Client: The target is a cytoplasmic protein from Verrucomicrobiota, possibly a single domain of it: MSPEASADWEKLRTWRMPFGRFQGRPLYDIPAEYLCWFEQKGWPAGDLGRLLRIVLEAKREGADAAFDPLRRG

The starting design is a 91-residue minibinder: NSEEYEKINKELDEKLSDDEWDDLAKLGIKLFPIFARKVNGGKGDDNLKDPKDVEEFAKIMHDVSQKILKLKGKYSLKEILDKTLEEFEKN

Computed backbone of the complex, before any changes:
């Protein structure tokens, strides 16, 4: 795993959505339909927006299970 | 504190339409880069790297949610959110 991917994985492990209807959830547990809203209205700045895009793309490709190791704890 | 956030968001669901939820999320999008610049010494970087700073922003938005629960009815959501943005930009 590249250093960049490892850093993203650690942020996915530790960050929670800081605002909105799903405030407090891990980013990978936000529904894809809601993430589509950000795509239409604009992503948050910085790494938050980038990680939300990664999550949406994984869910669109049917790859949501890739986050399962984070869900186990 | 995810449990506290979930509790308040359930109360907000009783008061906010989907369009009003959208307006609240738009405020979050606007405030986040302002907060990030303040954290980074007042200039330049719209990015947070530390989960503790992300959680601090979550607390700020939680306070906004509590304000909405208190004031919606006397003021419209738009008035509450516009005032919040104005104060955040001023400071």
């Amino acid at each position: 795993m590249s250093p960049e991917a490892s850093a993203d994985w650690e942020k996915l492990r530790t960050w929670r959505m800081p605002f909105g209807r799903f405030q407090g959830r891990p980013l990978y547990d936000i529904p894809a339909e809601y993430l589509c809203w950000f795509e239409q209205k604009g992503w948050p700045a910085g790494d938050l927006g980038r990680l939300l895009r990664i999550v949406l793309e994984a869910k669109r490709e049917g790859a949501d299970a890739a986050f399962d190791p984070l869900r186990r704890g | 504190n995810s449990e506290e956030y979930e509790k308040i968001n359930k109360e907000l669901d009783e008061k906010l339409s989907d369009d009003e939820w959208d307006d609240l999320a738009k405020l979050g999008i606007k405030l986040f880069p302002i907060f990030a610049r303040k954290v980074n010494g007042g200039k330049g970087d719209d990015n947070l790297k530390d989960p503790k700073d992300v959680e601090e922003f979550a607390k700020i938005m939680h306070d906004v949610s509590q304000k909405i629960l208190k004031l919606k009815g006397k003021y419209s959501l738009k008035e509450i959110l516009d005032k919040t943005l104005e104060e955040f930009e001023k400071n």

Where do they meet?

Consultant: Mainly along the target's loop from Trp15 to Gly24, the helix bearing Trp37, Phe38 and Lys41, and the stretch from Ala45 to Leu48. Every structure and outcome here is predicted from modeled complexes, and none is measured. All swaps are in the binder, and each mutant is built on and compared with the best design so far, the reference.

Client: Binder Ser2 hydrogen-bonds to target Gly24, while Leu48 grazes target Trp15 and Asp47. Would p.Ser2Tyr with p.Leu48Lys lose grip?

Consultant: Yes, its predicted grip loosens. Tyr2 lies against target Arg16 and Gly24 without the hydrogen bond, and Lys48 finds no steady partner. Binder Asn47 also lets go of the target, which may contribute.

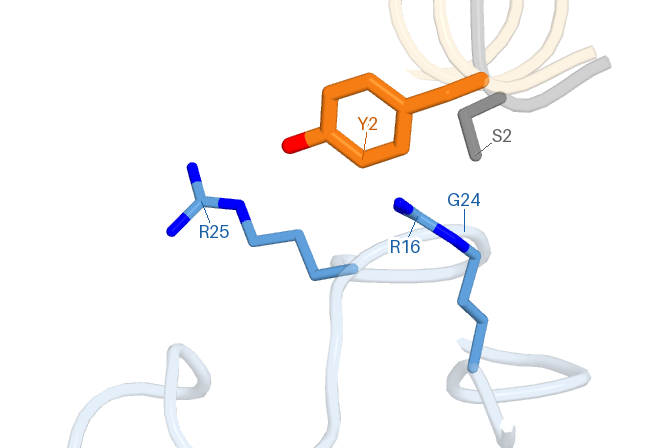
The p.Ser2Tyr swap near target Arg16, Gly24 and Arg25, with the old side chain gray, the new one orange and target residues blue. In every panel, a dashed line is a polar contact in that particular model; the text follows the consensus of the predictions, so the two can differ.

Client: Binder Pro51 rests on target Trp15, Ala58 on Pro18 and Met61 on Phe19. Is p.Leu48Phe, p.Pro51Val, p.Ala58Thr plus p.Met61Leu tighter or looser?

Consultant: Looser, by prediction. Phe48 reaches target Trp15, Val51 adds Thr14, and Thr58 and Leu61 keep the old partners. The salt bridge from binder Lys49 to target Asp47 disappears, but no single cause stands out.

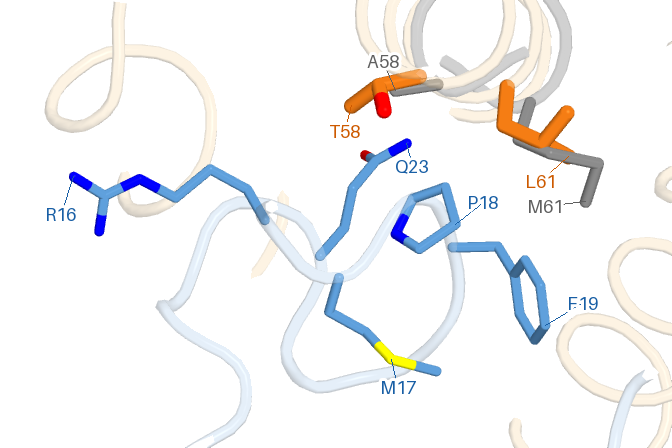
The p.Ala58Thr and p.Met61Leu swaps beside target Pro18, Phe19 and Gln23.

Client: Binder Ala58 also makes a backbone hydrogen bond to target Gln23. Should p.Pro51Ile with p.Ala58Val keep, gain or lose binding?

Consultant: It is predicted to lose binding. Ile51 covers target Thr14 and Trp15, and Val58 keeps that bond, but binder Tyr5 leaves Gln23. Branched side chains may fit this loop less comfortably.

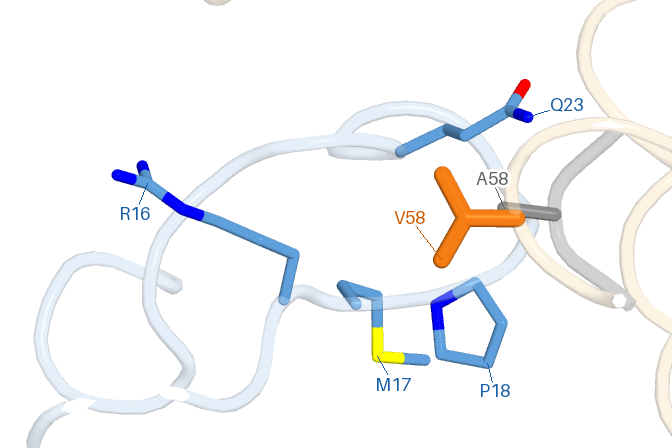
The p.Ala58Val swap beside target Pro18 and Gln23.

Client: Binder Lys26 lies on target Trp37 near Lys41, and Phe32 on target Ala45 and Leu48. Does p.Lys26Glu with p.Phe32Tyr improve or worsen binding?

Consultant: It improves predicted binding and becomes the reference. Glu26 stays on target Trp37 and forms a salt bridge with Lys41, while Tyr32 keeps the same partners. Turning repulsion into attraction is the likely reason, though the swaps come together.

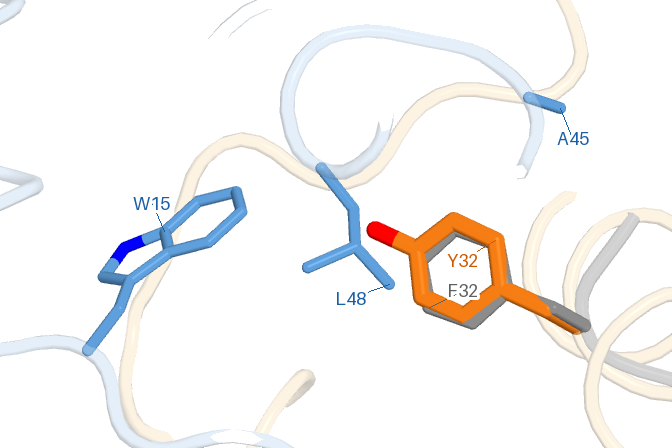
The p.Phe32Tyr swap beside target Trp15, Ala45 and Leu48.

Client: Binder Val54 nestles against target Trp15 and Pro18, and Ser2 still bonds to Gly24. Would p.Ser2Val with p.Val54Ala lose grip?

Consultant: Yes, the modeled grip loosens greatly. Val2 trades the bond for contact with target Arg16, and Ala54 holds nothing steadily. Alanine is probably too short to cover that hydrophobic patch.

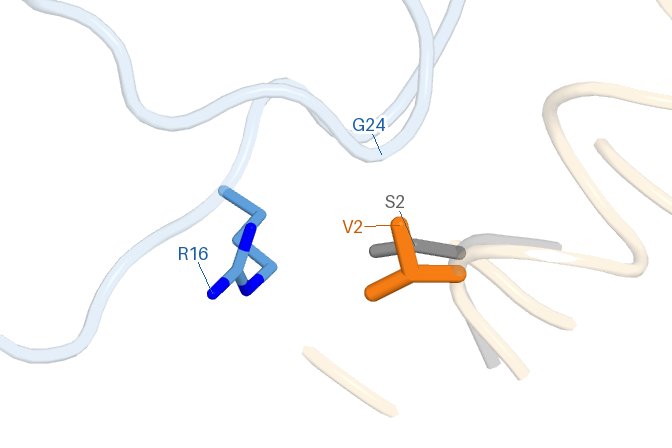
The p.Ser2Val swap near target Arg16 and Gly24.

Client: Binder Asp18 pairs with target Arg21, Ala25 touches Trp37, Gly28 skims Phe19 and Ala58 meets Pro18. Is p.Asp18Asn, p.Ala25Ile, p.Gly28Arg plus p.Ala58Leu tighter or looser?

Consultant: Far looser, in the prediction. The larger side chains touch more of the target, but Asn18 reduces a salt bridge to a hydrogen bond, and Leu58 loses the backbone bond to target Gln23. Lost charge pairing and crowding are both plausible causes.

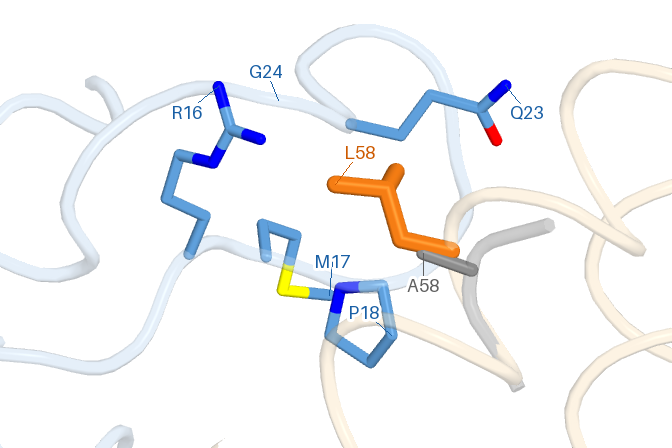
The p.Ala58Leu swap among target Arg16, Pro18, Gln23 and Gly24.

Client: Binder Glu26 spans target Trp37 and Lys41, and Val54 spans Trp15 and Pro18. What is expected of p.Glu26Asp with p.Val54Leu?

Consultant: A likely loss of binding. The shorter Asp26 keeps the salt bridge but misses target Trp37, so reach may matter alongside charge. Leu54 keeps its partners, though binder Pro51 slips off target Thr14.

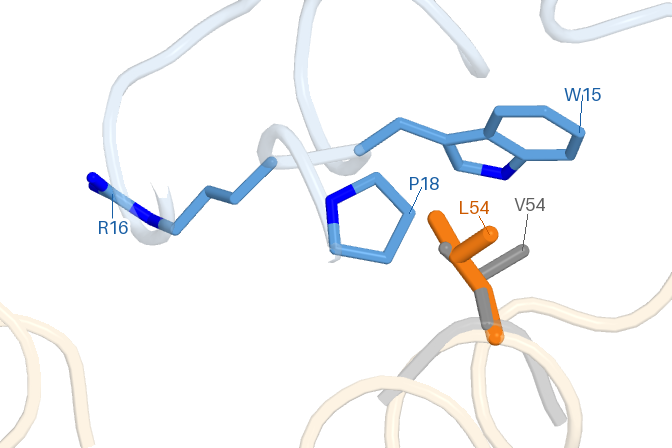
The p.Val54Leu swap beside target Trp15 and Pro18.

Client: Binder Asp19 has no steady partner, and Tyr32 sits on target Ala45 and Leu48. Does p.Asp19Lys with p.Tyr32Phe help or hurt?

Consultant: Neither; it is predicted to be about neutral, so the reference stays. Lys19 makes no lasting contact, and Phe32 packs as tyrosine does. That suggests the hydroxyl is dispensable and Glu26 explains the earlier gain.

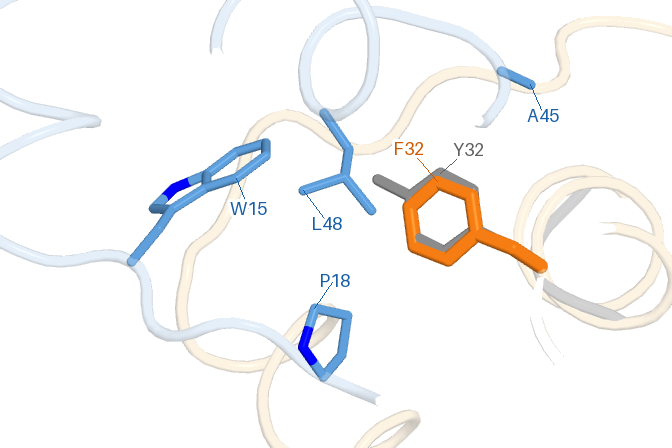
The p.Tyr32Phe swap beside target Ala45 and Leu48.

Client: Binder Ile29 contacts target Phe19, Trp37 and Phe38, while Asp46 barely reaches Ala45. Would p.Gly28Leu, p.Ile29Leu, p.Tyr32Asp plus p.Asp46Ile lose grip?

Consultant: Yes, by a wide predicted margin. Leu28 reaches target Phe19 and Ile46 reaches Ala45, but Leu29 abandons Phe19 for Pro44. Asp32 bonds to target Ala45's backbone and leaves Leu48. Disrupted hydrophobic packing probably outweighs the additions.

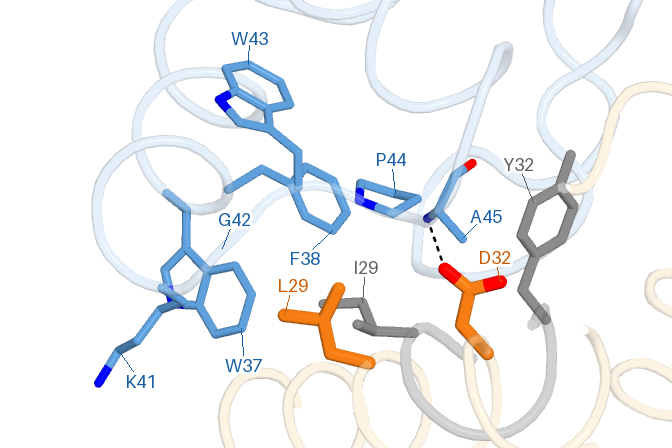
The p.Ile29Leu and p.Tyr32Asp swaps near target Trp37, Phe38, Pro44 and Ala45.

Client: Binder Asp22 hydrogen-bonds to target Trp37, Pro51 touches Thr14, and His62 brushes Gln23. Is p.Asp22Asn, p.Asp46Thr, p.Pro51Gln plus p.His62Tyr tighter or looser?

Consultant: Tighter, as modeled, and all four swaps enter the reference. Gln51 bonds to target Thr14's backbone and packs against Trp15. Asn22 stays on Trp37 without the bond, and Thr46 and Tyr62 remain marginal. Gln51 may help, but its share is not isolated.

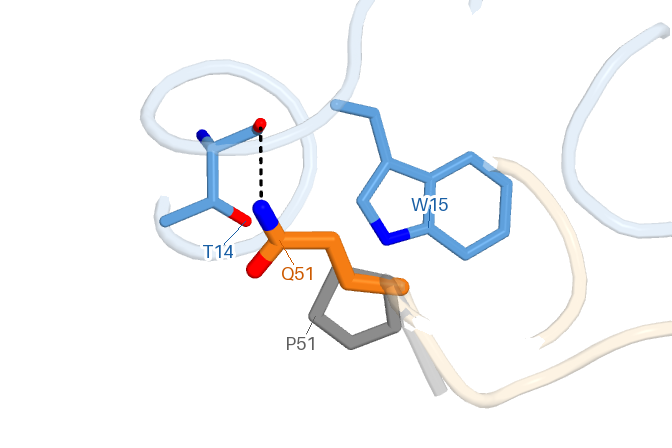
The p.Pro51Gln swap beside target Thr14 and Trp15.

Client: Binder Trp21 covers target Gly20 and Arg21, Lys49 now only grazes the target, and Met61 meets Phe19. Should p.Trp21Gln, p.Lys49Phe, p.Gln51Gly plus p.Met61Tyr keep, gain or lose binding?

Consultant: It is expected to keep it, leaving the reference unchanged. Gln21 retains target Arg21, Phe49 stays peripheral, and Gly51 gives up Thr14. Tyr61 adds a bond to target Gly20's backbone, perhaps offsetting the losses.

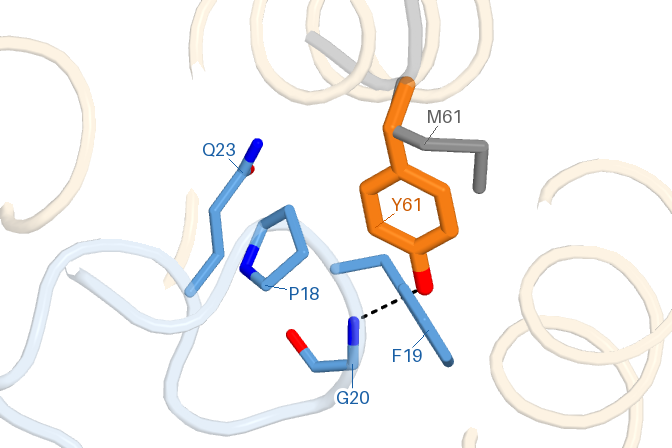
The p.Met61Tyr swap beside target Phe19 and Gly20.

Client: Binder Asn22 rests on target Trp37, and Asn47 bonds to Asp47's backbone and side chain. Does p.Asn22Ser with p.Asn47Lys improve or worsen binding?

Consultant: It worsens predicted binding sharply. Ser22 gains a bond to target Trp37, but Lys47 only skims Gly46. Lysine might seem suited to aspartate, yet the short amide's hydrogen bonds apparently matter more.

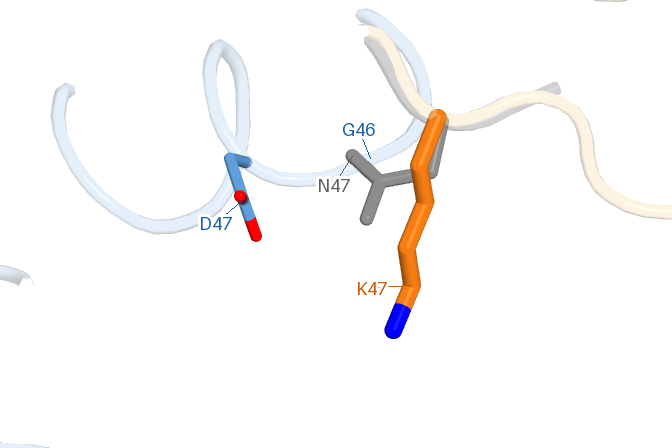
The p.Asn47Lys swap near target Gly46 and Asp47.

Client: Binder Ala25 touches target Trp37, and Asp50 brushes Trp15. Would p.Ala25Gly with p.Asp50Glu lose grip?

Consultant: No, the computed grip stays about the same, and neither swap is kept. Gly25 barely reaches target Trp37 and Glu50 remains peripheral. Binder Asn22 gains a bond to Trp37, possibly compensating.

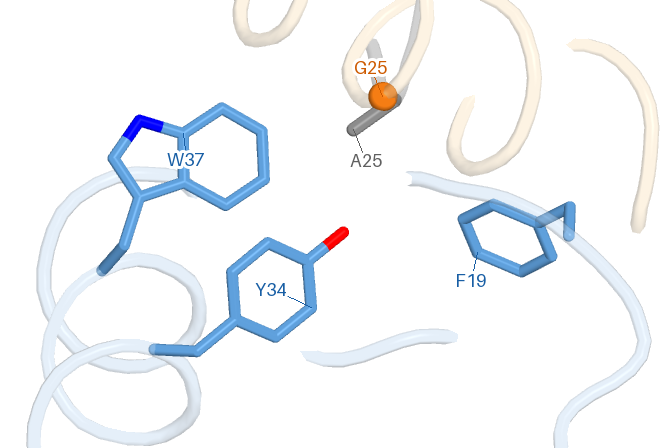
The p.Ala25Gly swap near target Phe19, Tyr34 and Trp37.

Client: Binder Asn9 bonds to the backbone of target Gly20 and Arg21, and Phe57 covers Pro18 and Phe19. Is p.Asn9Tyr, p.Asp50Glu, p.Phe57Asn plus p.Tyr62Pro tighter or looser?

Consultant: Much looser, by prediction. Tyr9 holds only target Arg21, Glu50 stays marginal, and Asn57 and Pro62 make no steady contact. Losing the ring probably hurts, and proline may distort the binder's third helix.

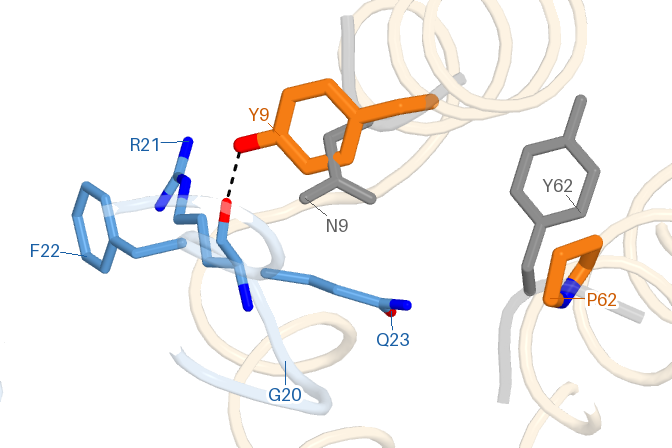
The p.Asn9Tyr and p.Tyr62Pro swaps along target Gly20 to Gln23.

Client: Binder Tyr5 lies on target Gln23 and Gly24, and Ile29 among the target's aromatic rings. What is expected of p.Tyr5Trp, p.Ile29Phe, p.Tyr32Lys plus p.Gln51Met?

Consultant: Binding is likely to fall. Trp5 keeps its partners, Lys32 bonds to target Ala45, and Met51 loses the Thr14 bond. Phe29 spreads toward target Pro44, and both it and Glu26 leave Trp37, suggesting the ring fits poorly.

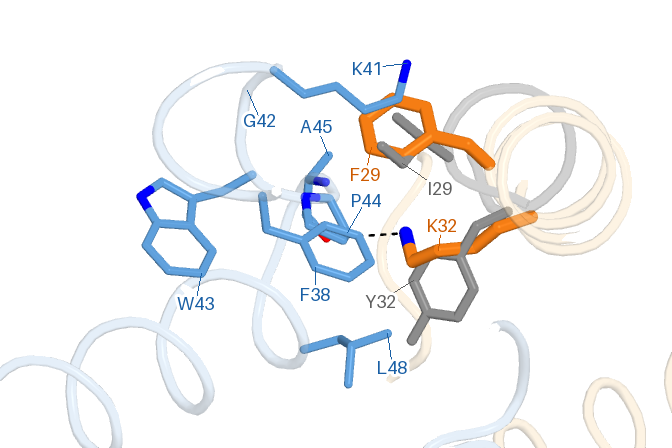
The p.Ile29Phe and p.Tyr32Lys swaps near target Phe38, Lys41, Pro44, Ala45 and Leu48.

Client: Binder Ala58 and Met61 still sit on target Pro18 and Phe19. Does p.Ala58Trp with p.Met61Phe help or hurt?

Consultant: It hurts, as modeled. Phe61 keeps target Phe19, while Trp58 extends to Arg16 and Gly24 but loses the backbone bond to Gln23. Every mutant enlarging position 58 fares worse, hinting at limited room, though none changes it alone.

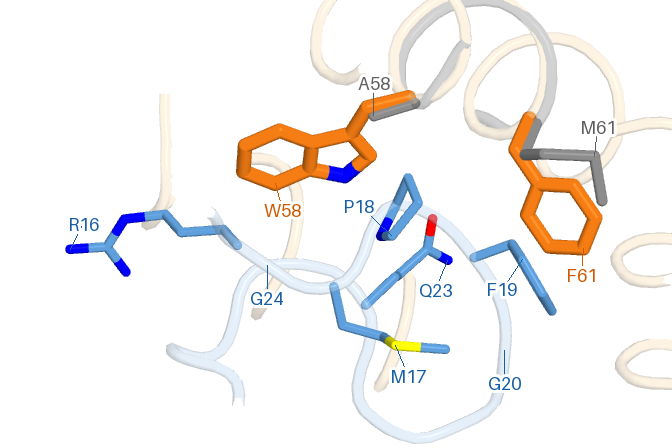
The p.Ala58Trp and p.Met61Phe swaps near target Arg16, Pro18, Phe19 and Gln23.

Client: Binder Asn22 and Ala25 touch target Trp37, while Leu48 and Lys49 graze Trp15. Would p.Asn22Pro, p.Ala25Arg, p.Leu48Ile plus p.Lys49Tyr lose grip?

Consultant: Yes, its predicted grip loosens. Ile48 and Tyr49 stay marginal. Pro22 and Arg25 both contact target Trp37, but binder Ile29 no longer does. Arginine may crowd it out, or proline may strain the helix.

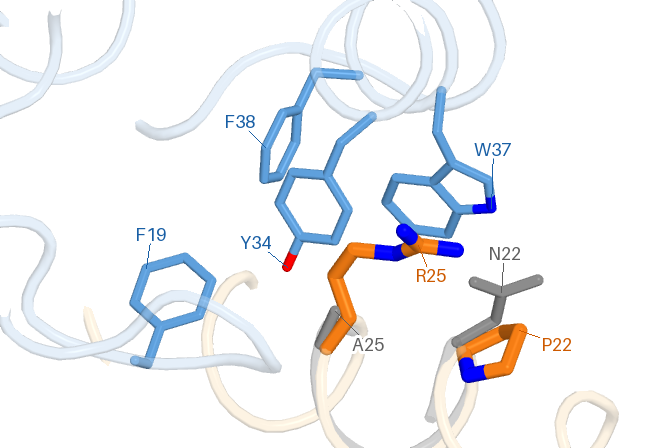
The p.Ala25Arg and p.Asn22Pro swaps near target Trp37 and Phe38.

Client: Binder Ser2 and Thr46 barely reach the target, Asn22 rests on its Trp37, and Thr84 has no steady partner. Is p.Ser2Pro, p.Asn22Asp, p.Thr46Tyr plus p.Thr84Val tighter or looser?

Consultant: Looser, in the prediction. Pro2 picks up target Arg16, and the other three positions touch what they did before. The contacts do not explain this loss.

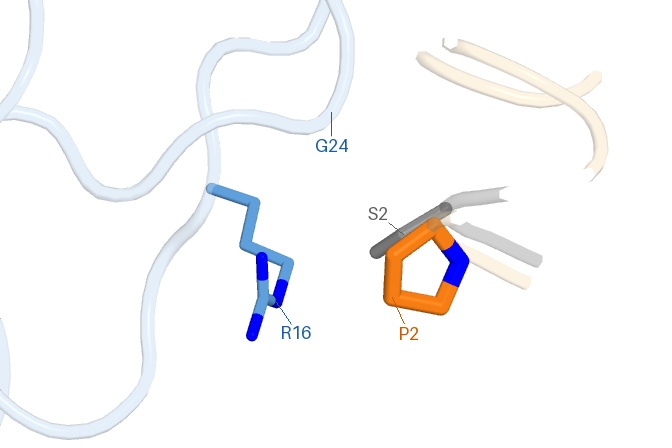
The p.Ser2Pro swap near target Arg16 and Gly24.

Client: Which design comes out best?

Consultant: The one carrying p.Asp22Asn, p.Lys26Glu, p.Phe32Tyr, p.Asp46Thr, p.Pro51Gln and p.His62Tyr, predicted to bind better than the start through a confidently modeled interface: NSEEYEKINKELDEKLSDDEWNDLAELGIKLYPIFARKVNGGKGDTNLKDQKDVEEFAKIMYDVSQKILKLKGKYSLKEILDKTLEEFEKN

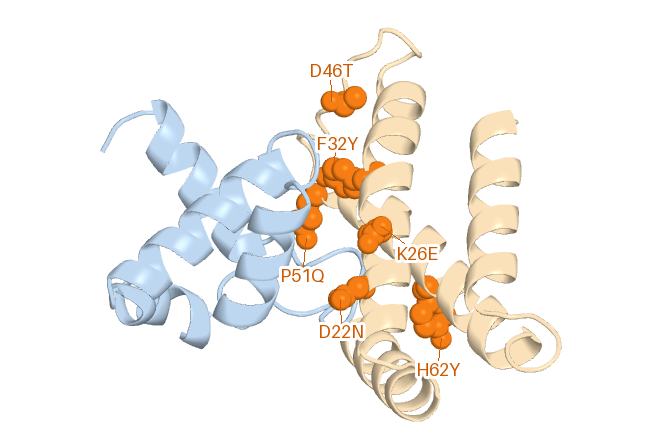
The final complex, with the target pale blue, the binder pale orange and side chains that differ from the start as orange spheres.

Client: What does this target want from a binder?

Consultant: The predictions favor a fitted hydrophobic center: binder Ile29 against target Phe19, Trp37 and Phe38, Val54 and Phe57 over the target's Trp15 to Phe19 loop, and an aromatic ring at binder position 32 against target Ala45 and Leu48. Around it, they favor binder Glu26 facing target Lys41, Asp18 facing Arg21, and asparagines at 9 and 47 bonding to the target's backbone. Binder positions 51 and 61 look more flexible.

They disfavor bulk at binder positions 25 and 58, shrinking 54 or 57, charge at 32, lysine at 47 and proline within the contacting helices. These are inferences from combined swaps, but extra contacts repeatedly fail to bring tighter predicted binding when existing ones are disturbed.